User: The target is an ADF-H domain-containing protein from Dikarya.

Target sequence: MSSNLYTFSSVVLSNIKKFRFESIKSDSLQASIYKINKDSYEIEQEEIDDDDDIDSVELLVEELPDNQPRYIILSYPYKTNDNRLKTPLVLIYWIPPTTSQQYKMLYAGAVEIFRDKAGVNKLIKIEDEEEFESLDELIKD

Starting minibinder: QSSSEEDEEELERLIRQFRQQRRYAVPLIREIRERGGGSEEDREDIEFLREMLRRLFQNFLEILQ

A model of the two together, with the target as the first chain:
Amino acid sequence: MSSNLYTFSSVVLSNIKKFRFESIKSDSLQASIYKINKDSYEIEQEEIDDDDDIDSVELLVEELPDNQPRYIILSYPYKTNDNRLKTPLVLIYWIPPTTSQQYKMLYAGAVEIFRDKAGVNKLIKIEDEEEFESLDELIKD
Amino acid sequence: QSSSEEDEEELERLIRQFRQQRRYAVPLIREIRERGGGSEEDREDIEFLREMLRRLFQNFLEILQ
């Protein structure tokens, strides 16, 4: 095992890669949510019920805890003024206001390596559910 | 690239990770000390900090090996 403080299983890395490649072909919003195991420092993908696929910002917000951070890889398809489909990938760094200092420390240490593994350049830090209302503008900016 | 360059990159990554964690750790340590450090939550916070440092140190040693 390499000398990384945080670890990614091969399954999680494979799922991130699969998400990246499959999302660019879709005209529907897609999101995958990741968390850090506080005891093992392992990056884990959050399991989403098959009946609750995330295809909207509203459903994404419903899946987020109100007291712990998450990393979200979001594919956000939209059509430009000249009717071309764009599918930007962004990393959302969710840090709700009731997050403990332990969780703030845990996630702050991993954000750089997660961004690298996710292969996305745009990072959007969101600290309140209401900030998701501005997401469209933040992504298109 | 040699394994030596990979070790240097990994070391720099560990240092950056520690710097980000320190941003929250130092204020938390100060608050615990000001409160006396006796509550169960304070002890849990202290143990979390100690484990994080232990993991950082162990990873640093593994790079040097």

Every structure and binding outcome here comes from computation rather than experiment.

Binder Asp45, on helix 2, hydrogen-bonds to target Gln102. Would D45H make a stronger or a weaker candidate?

Expert: Weaker, the prediction suggests. The design has no reliable bound pose, so the histidine's contacts are unknown. Its bulkier ring may be unable to reproduce the aspartate's hydrogen bond. The starting design stays as the reference.

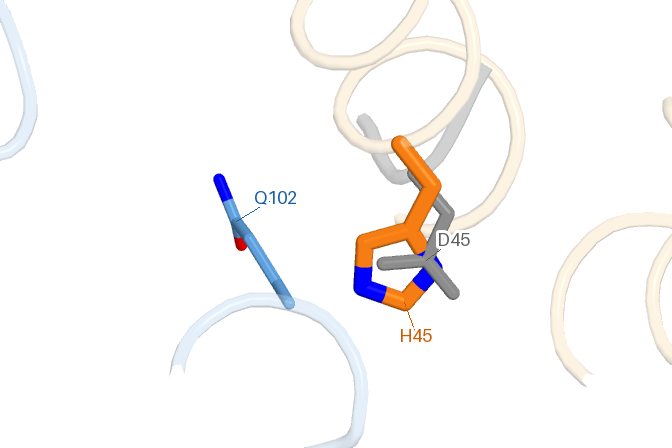
D45H beside target Gln102, with the old side chain in gray, the new one in orange and the target in blue. Dashes in these pictures mark polar contacts in a single prediction; the text follows the consensus of the predictions, so the two can differ.

User: Binder Ile63, near the end of helix 2, rests against target Ser3. Is I63Y enhancing, neutral or detrimental for affinity?

Expert: Detrimental, as modelled, and the swap is dropped. The binder's placement becomes uncertain. Tyrosine may be too large to sit beside the target's N-terminal loop.

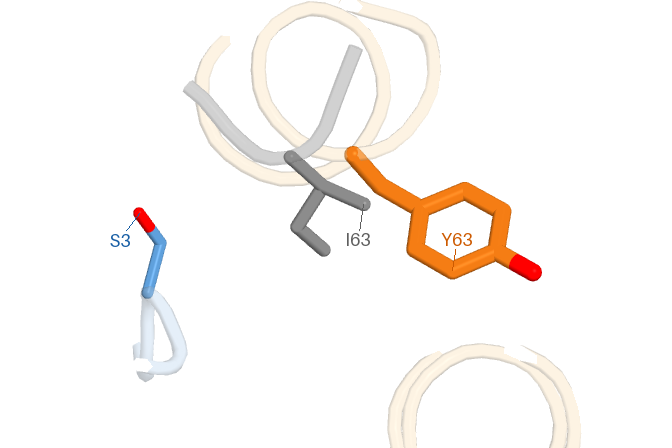
I63Y beside target Ser3.

User: Binder Leu49, on helix 2, touches target Met105. How does L49R alter recognition?

Expert: Predicted recognition worsens sharply, so leucine stays. No dependable pose emerges, but arginine probably puts a charge where the methionine needs a nonpolar neighbour.

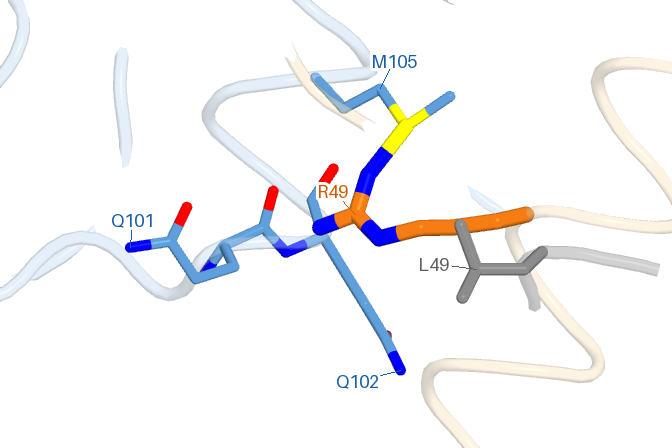
L49R with target Gln101, Gln102 and Met105.

User: Binder Tyr24, on helix 1, lies across Lys104, Met105 and Ala108 of a target helix. Does Y24D lose affinity?

Expert: Yes, predicted affinity falls, and the reference stands. The complex cannot be modelled with confidence. A short, charged aspartate presumably cannot cover the surface that the ring does.

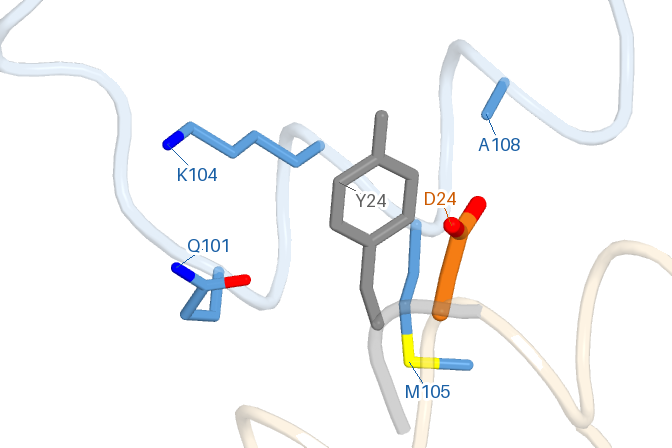
Y24D with target Gln101, Lys104, Met105 and Ala108.

User: Y24K replaces that same ring with lysine. Is this design a stronger binder?

Expert: No, it is predicted to be far weaker, and tyrosine stays. Again the pose is unresolved. Lysine lacks a flat face for packing, and target Lys104 may repel its charge.

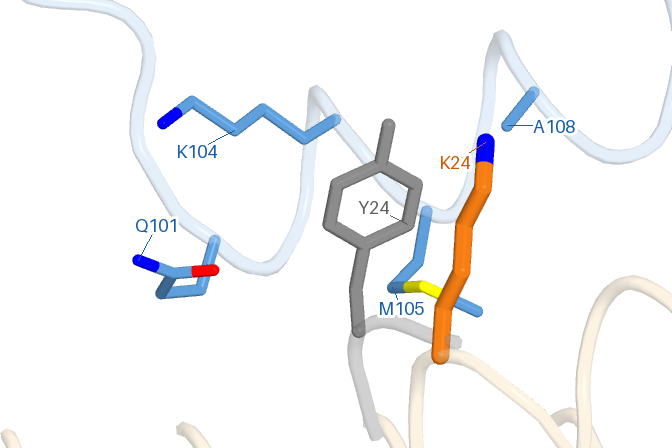
Y24K with target Gln101, Lys104, Met105 and Ala108.

User: Back at binder Leu49, against target Met105, would L49M make a stronger or a weaker candidate?

Expert: Weaker, by the prediction, so leucine is kept. There is no trustworthy pose to inspect. Methionine is also nonpolar, which suggests that leucine's branched shape matters too.

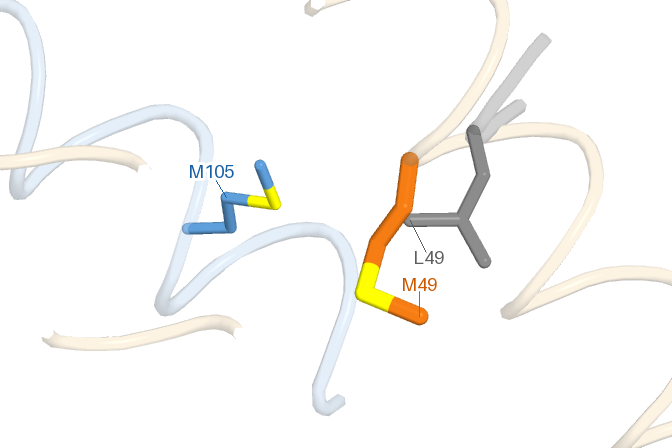
L49M beside target Met105.

User: Binder Arg13, on helix 1, only grazes target Asn4 and Ile113. How would you classify the effect of R13L on affinity?

Expert: Enhancing, as computed, and this design becomes the reference. Leu13 settles against target Ile113, and a backbone hydrogen bond appears between binder Glu44 and target Gln102. Leucine probably suits the nonpolar isoleucine better than a charged arginine does.

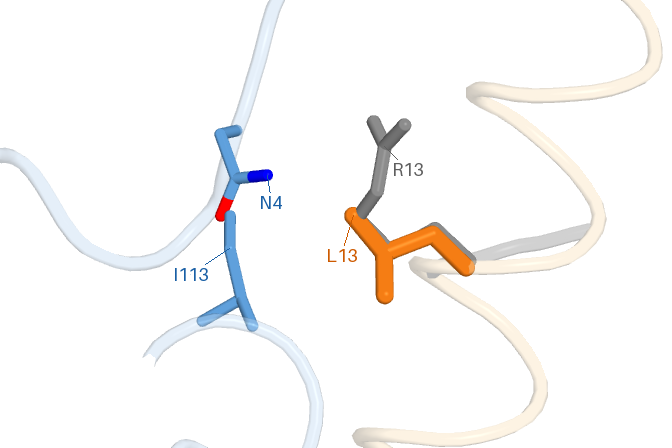
R13L with target Asn4 and Ile113.

User: Binder Gln21, on helix 1, hydrogen-bonds to target Tyr6 and touches Gly109. How does Q21L alter recognition?

Expert: Predicted recognition is about unchanged, and the swap is not kept. Leu21 meets target Met105 instead. Nearby, binder Gln17 trades its packing against target Tyr6 and Gly109 for a hydrogen bond to the Gly109 backbone, and binder Gln20 shifts from target Ala108 to Val111. The gains and losses may cancel.

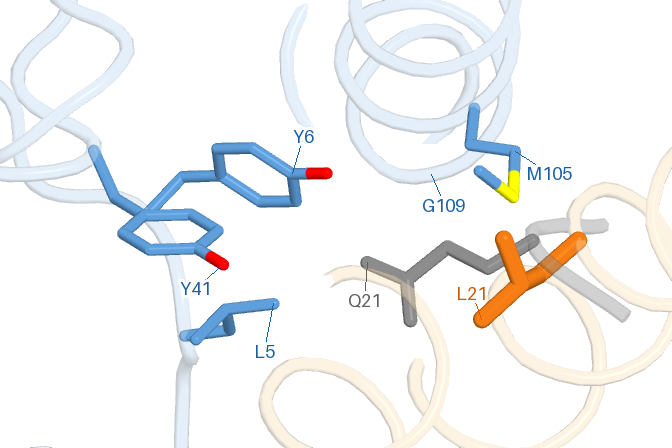
Q21L with target Tyr6, Met105 and Gly109.

User: Y24F removes the hydroxyl from the binder ring covering target Lys104, Met105 and Ala108. Does the design lose affinity?

Expert: Yes, a loss is predicted, so tyrosine stays. Phenylalanine touches the same residues, but binder Arg16 loses its salt bridge to target Glu112, and binder Gln17 comes away from target Tyr6 and Gly109. The hydroxyl may help position helix 1, though the ring's contacts do not show how.

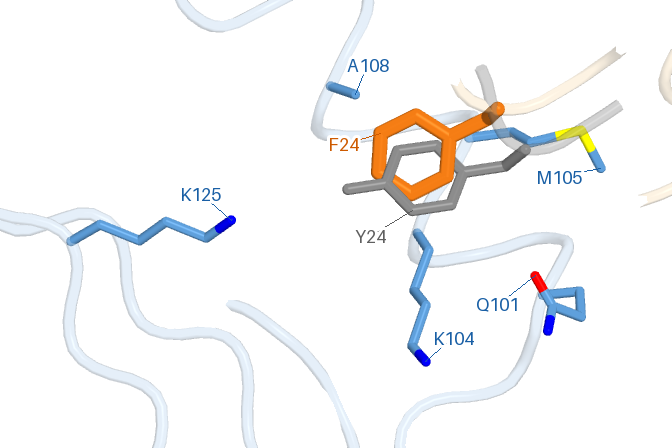
Y24F with target Lys104, Met105, Ala108 and Lys125.

User: Binder Met52, on helix 2, nestles against target Tyr41 and Met105. Is the M52E design a stronger binder?

Expert: No, it is modelled as much weaker and is set aside. No convincing bound arrangement appears. Burying a carboxylate against an aromatic ring and a methionine is probably costly.

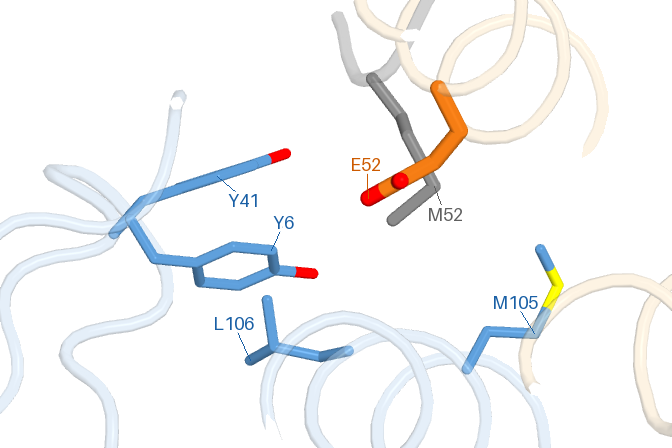
M52E with target Tyr6, Tyr41, Met105 and Leu106.

User: Binder Arg16, on helix 1, lies against target Glu112 and forms a salt bridge with it. Would R16A make a stronger or a weaker candidate?

Expert: Weaker, it seems from the prediction, so arginine stays. Alanine makes no lasting contact, and binder Leu13 and Gln17 lose touch with target Ile113 and Gly109, respectively. Helix 2 gains some contacts, but these apparently cannot make up for the missing charge pair.

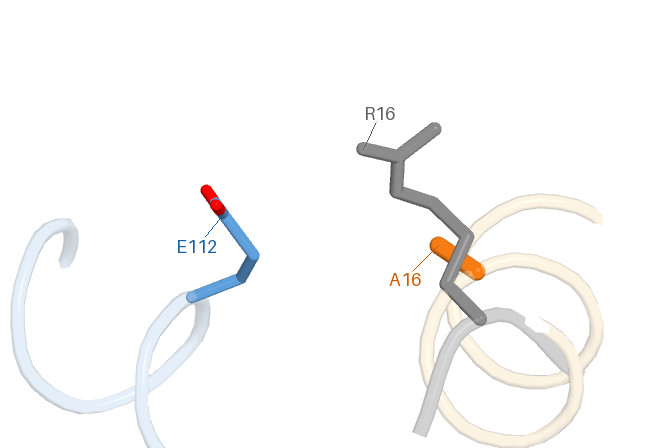
R16A beside target Glu112.

User: Binder Asn59, on helix 2, touches target Asn4 and hydrogen-bonds to its backbone. Is N59T enhancing, neutral or detrimental?

Expert: Strongly enhancing in the prediction, making R13L/N59T the reference. Thr59 gives up that hydrogen bond and fits against target Ser3 and Asn4, while binder Glu10 gains a bond to the Ser3 backbone. Binder Leu13 moves from target Ile113 to Glu112, and the contacts of binder Glu44 with target Gln102 and binder Arg55 with target Leu5 disappear. The compact threonine may let the target's N-terminal loop seat better.

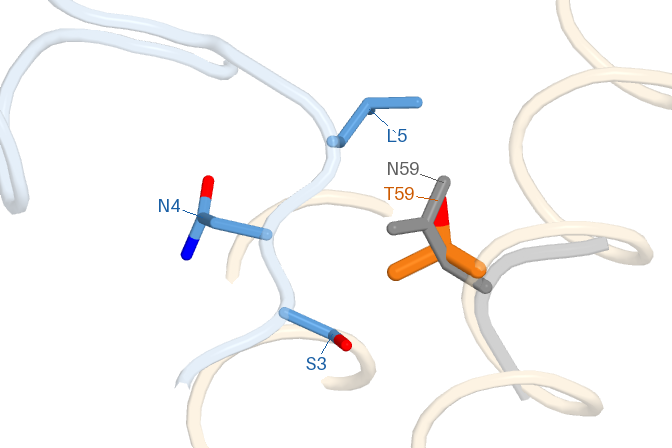
N59T with target Ser3, Asn4 and Leu5.

User: In this reference, binder Gln21 still hydrogen-bonds to target Tyr6. How does Q21L alter recognition here?

Expert: Modelled recognition worsens, and glutamine stays. Leu21 again trades target Tyr6 for Met105, but now binder Glu10 also loses its hold on target Ser2 and Ser3. That may be why a previously neutral swap carries a cost: this reference has loop contacts to lose that the earlier one lacks.

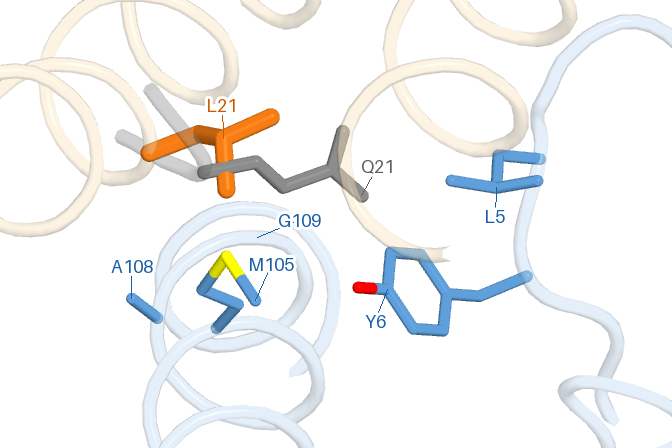
Q21L with target Leu5, Tyr6, Met105, Ala108 and Gly109.

User: Binder Gln17, on helix 1, hydrogen-bonds to target Asn4 and touches Tyr6 and Gly109. Does Q17S lose affinity?

Expert: Yes, predicted affinity drops steeply, and the reference stands. Serine touches target Gly109 and bonds to its backbone but no longer reaches Asn4 or Tyr6. Binder Glu10 also loses its bond to target Ser3, and binder Leu14 replaces Leu56 against target Leu5. Glutamine's length seems necessary to span the target's helix and loop.

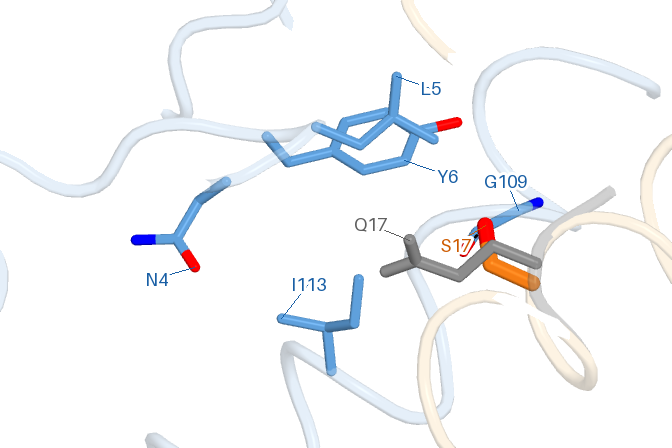
Q17S with target Asn4, Leu5, Tyr6 and Gly109.

User: Binder Glu6, early in helix 1, has no persistent contact with the target. Is the E6Q design a stronger binder?

Expert: No, it is expected to bind about as well, and is not adopted. Gln6 merely brushes target Ser2, so the charge at this edge probably matters little.

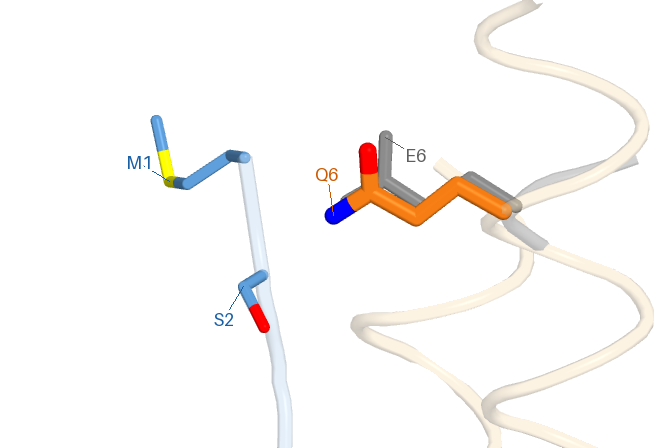
E6Q with target Met1 and Ser2.

User: Binder Tyr24 still covers target Lys104, Met105 and Ala108. Would Y24H make a stronger or a weaker candidate?

Expert: Neither; the predictions are about equivalent, and tyrosine stays. Histidine keeps target Lys104 and Met105 but not Ala108. Since aspartate, lysine and phenylalanine all fare worse than tyrosine, the position may prefer a ring with a polar group, although those swaps are made on earlier references.

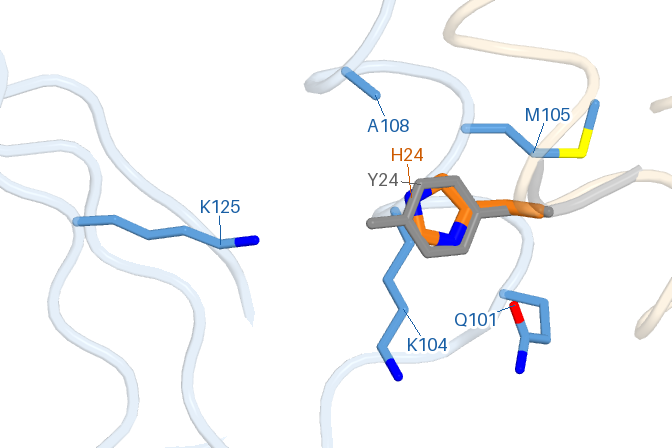
Y24H with target Lys104, Met105, Ala108 and Lys125.

User: Binder Thr59 sits against target Ser3 and Asn4. How would you classify the effect of T59F on affinity?

Expert: Severely detrimental, as computed, so threonine is kept. Phenylalanine retains those neighbours and adds target Leu5, but binder Leu56 loses Leu5 and binder Glu10 loses its bond to Ser3. Despite new contacts elsewhere, the large ring may push the loop out of position.

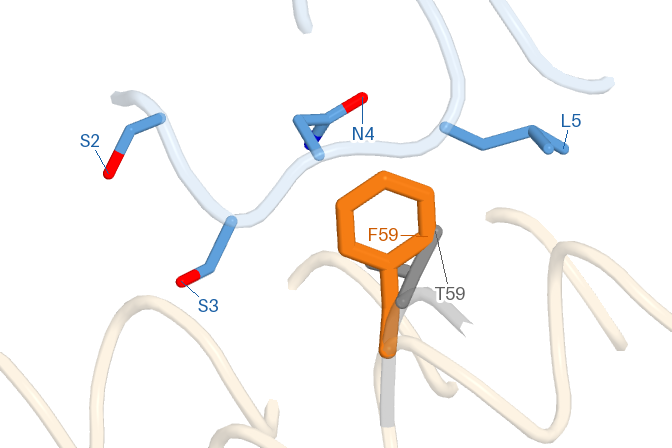
T59F with target Ser2, Ser3, Asn4 and Leu5.

User: Binder Leu28, on helix 1, leans on target Gln101. How does L28F alter recognition?

Expert: Predicted recognition is essentially unchanged, and leucine stays. Phenylalanine reaches target Gln102 and Met105 as well as Gln101, and binder Met52 picks up target Leu106. The contacts do not explain why this brings no benefit.

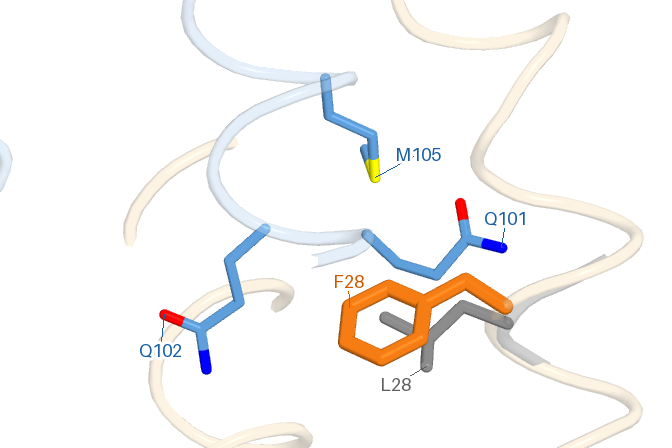
L28F with target Gln101, Gln102 and Met105.

User: Which design is best overall?

Expert: R13L/N59T, which has a confidently modelled interface and is predicted to bind far better than the start.

Its sequence: QSSSEEDEEELELLIRQFRQQRRYAVPLIREIRERGGGSEEDREDIEFLREMLRRLFQTFLEILQ

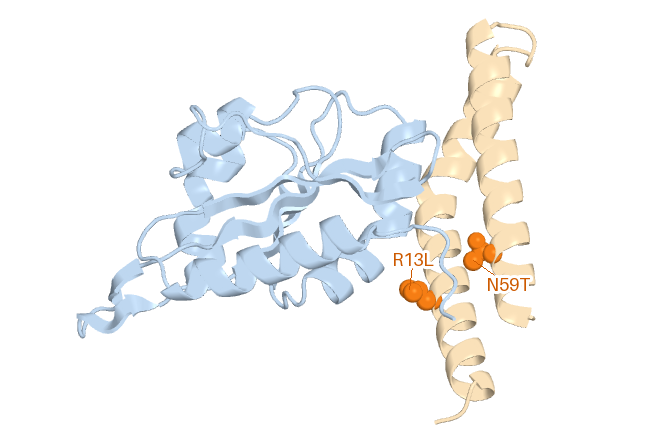
The whole final complex, with the target in pale blue, the binder in pale orange and the R13L/N59T side chains as orange spheres.

User: What does this target want from a binder?

Expert: The predictions favor nonpolar cover around target Met105, supplied by binder Phe48, Leu49 and Met52, alongside a ring with a polar group at position 24, either tyrosine or histidine. Along the same target helix, they favor binder Asp45 bonding to Gln102, binder Arg16 pairing with Glu112, and leucine over arginine at binder position 13.

At the target's N-terminal loop, they favor a compact threonine at binder position 59 and long, hydrogen-bonding glutamines at 17 and 21. Binder Glu10 and Leu56 also hold this loop, though no swap tests them directly. Binder positions 6 and 28 tolerate the swaps tried, without gain.

The predictions disfavor the charged replacements tried at binder positions 24, 49 and 52, shortened side chains at 16 and 17, and bulky rings at 45, 59 and 63. Even the conservative L49M and Y24F lower predicted affinity, so exact shape and polar groups appear to matter as well as hydrophobicity.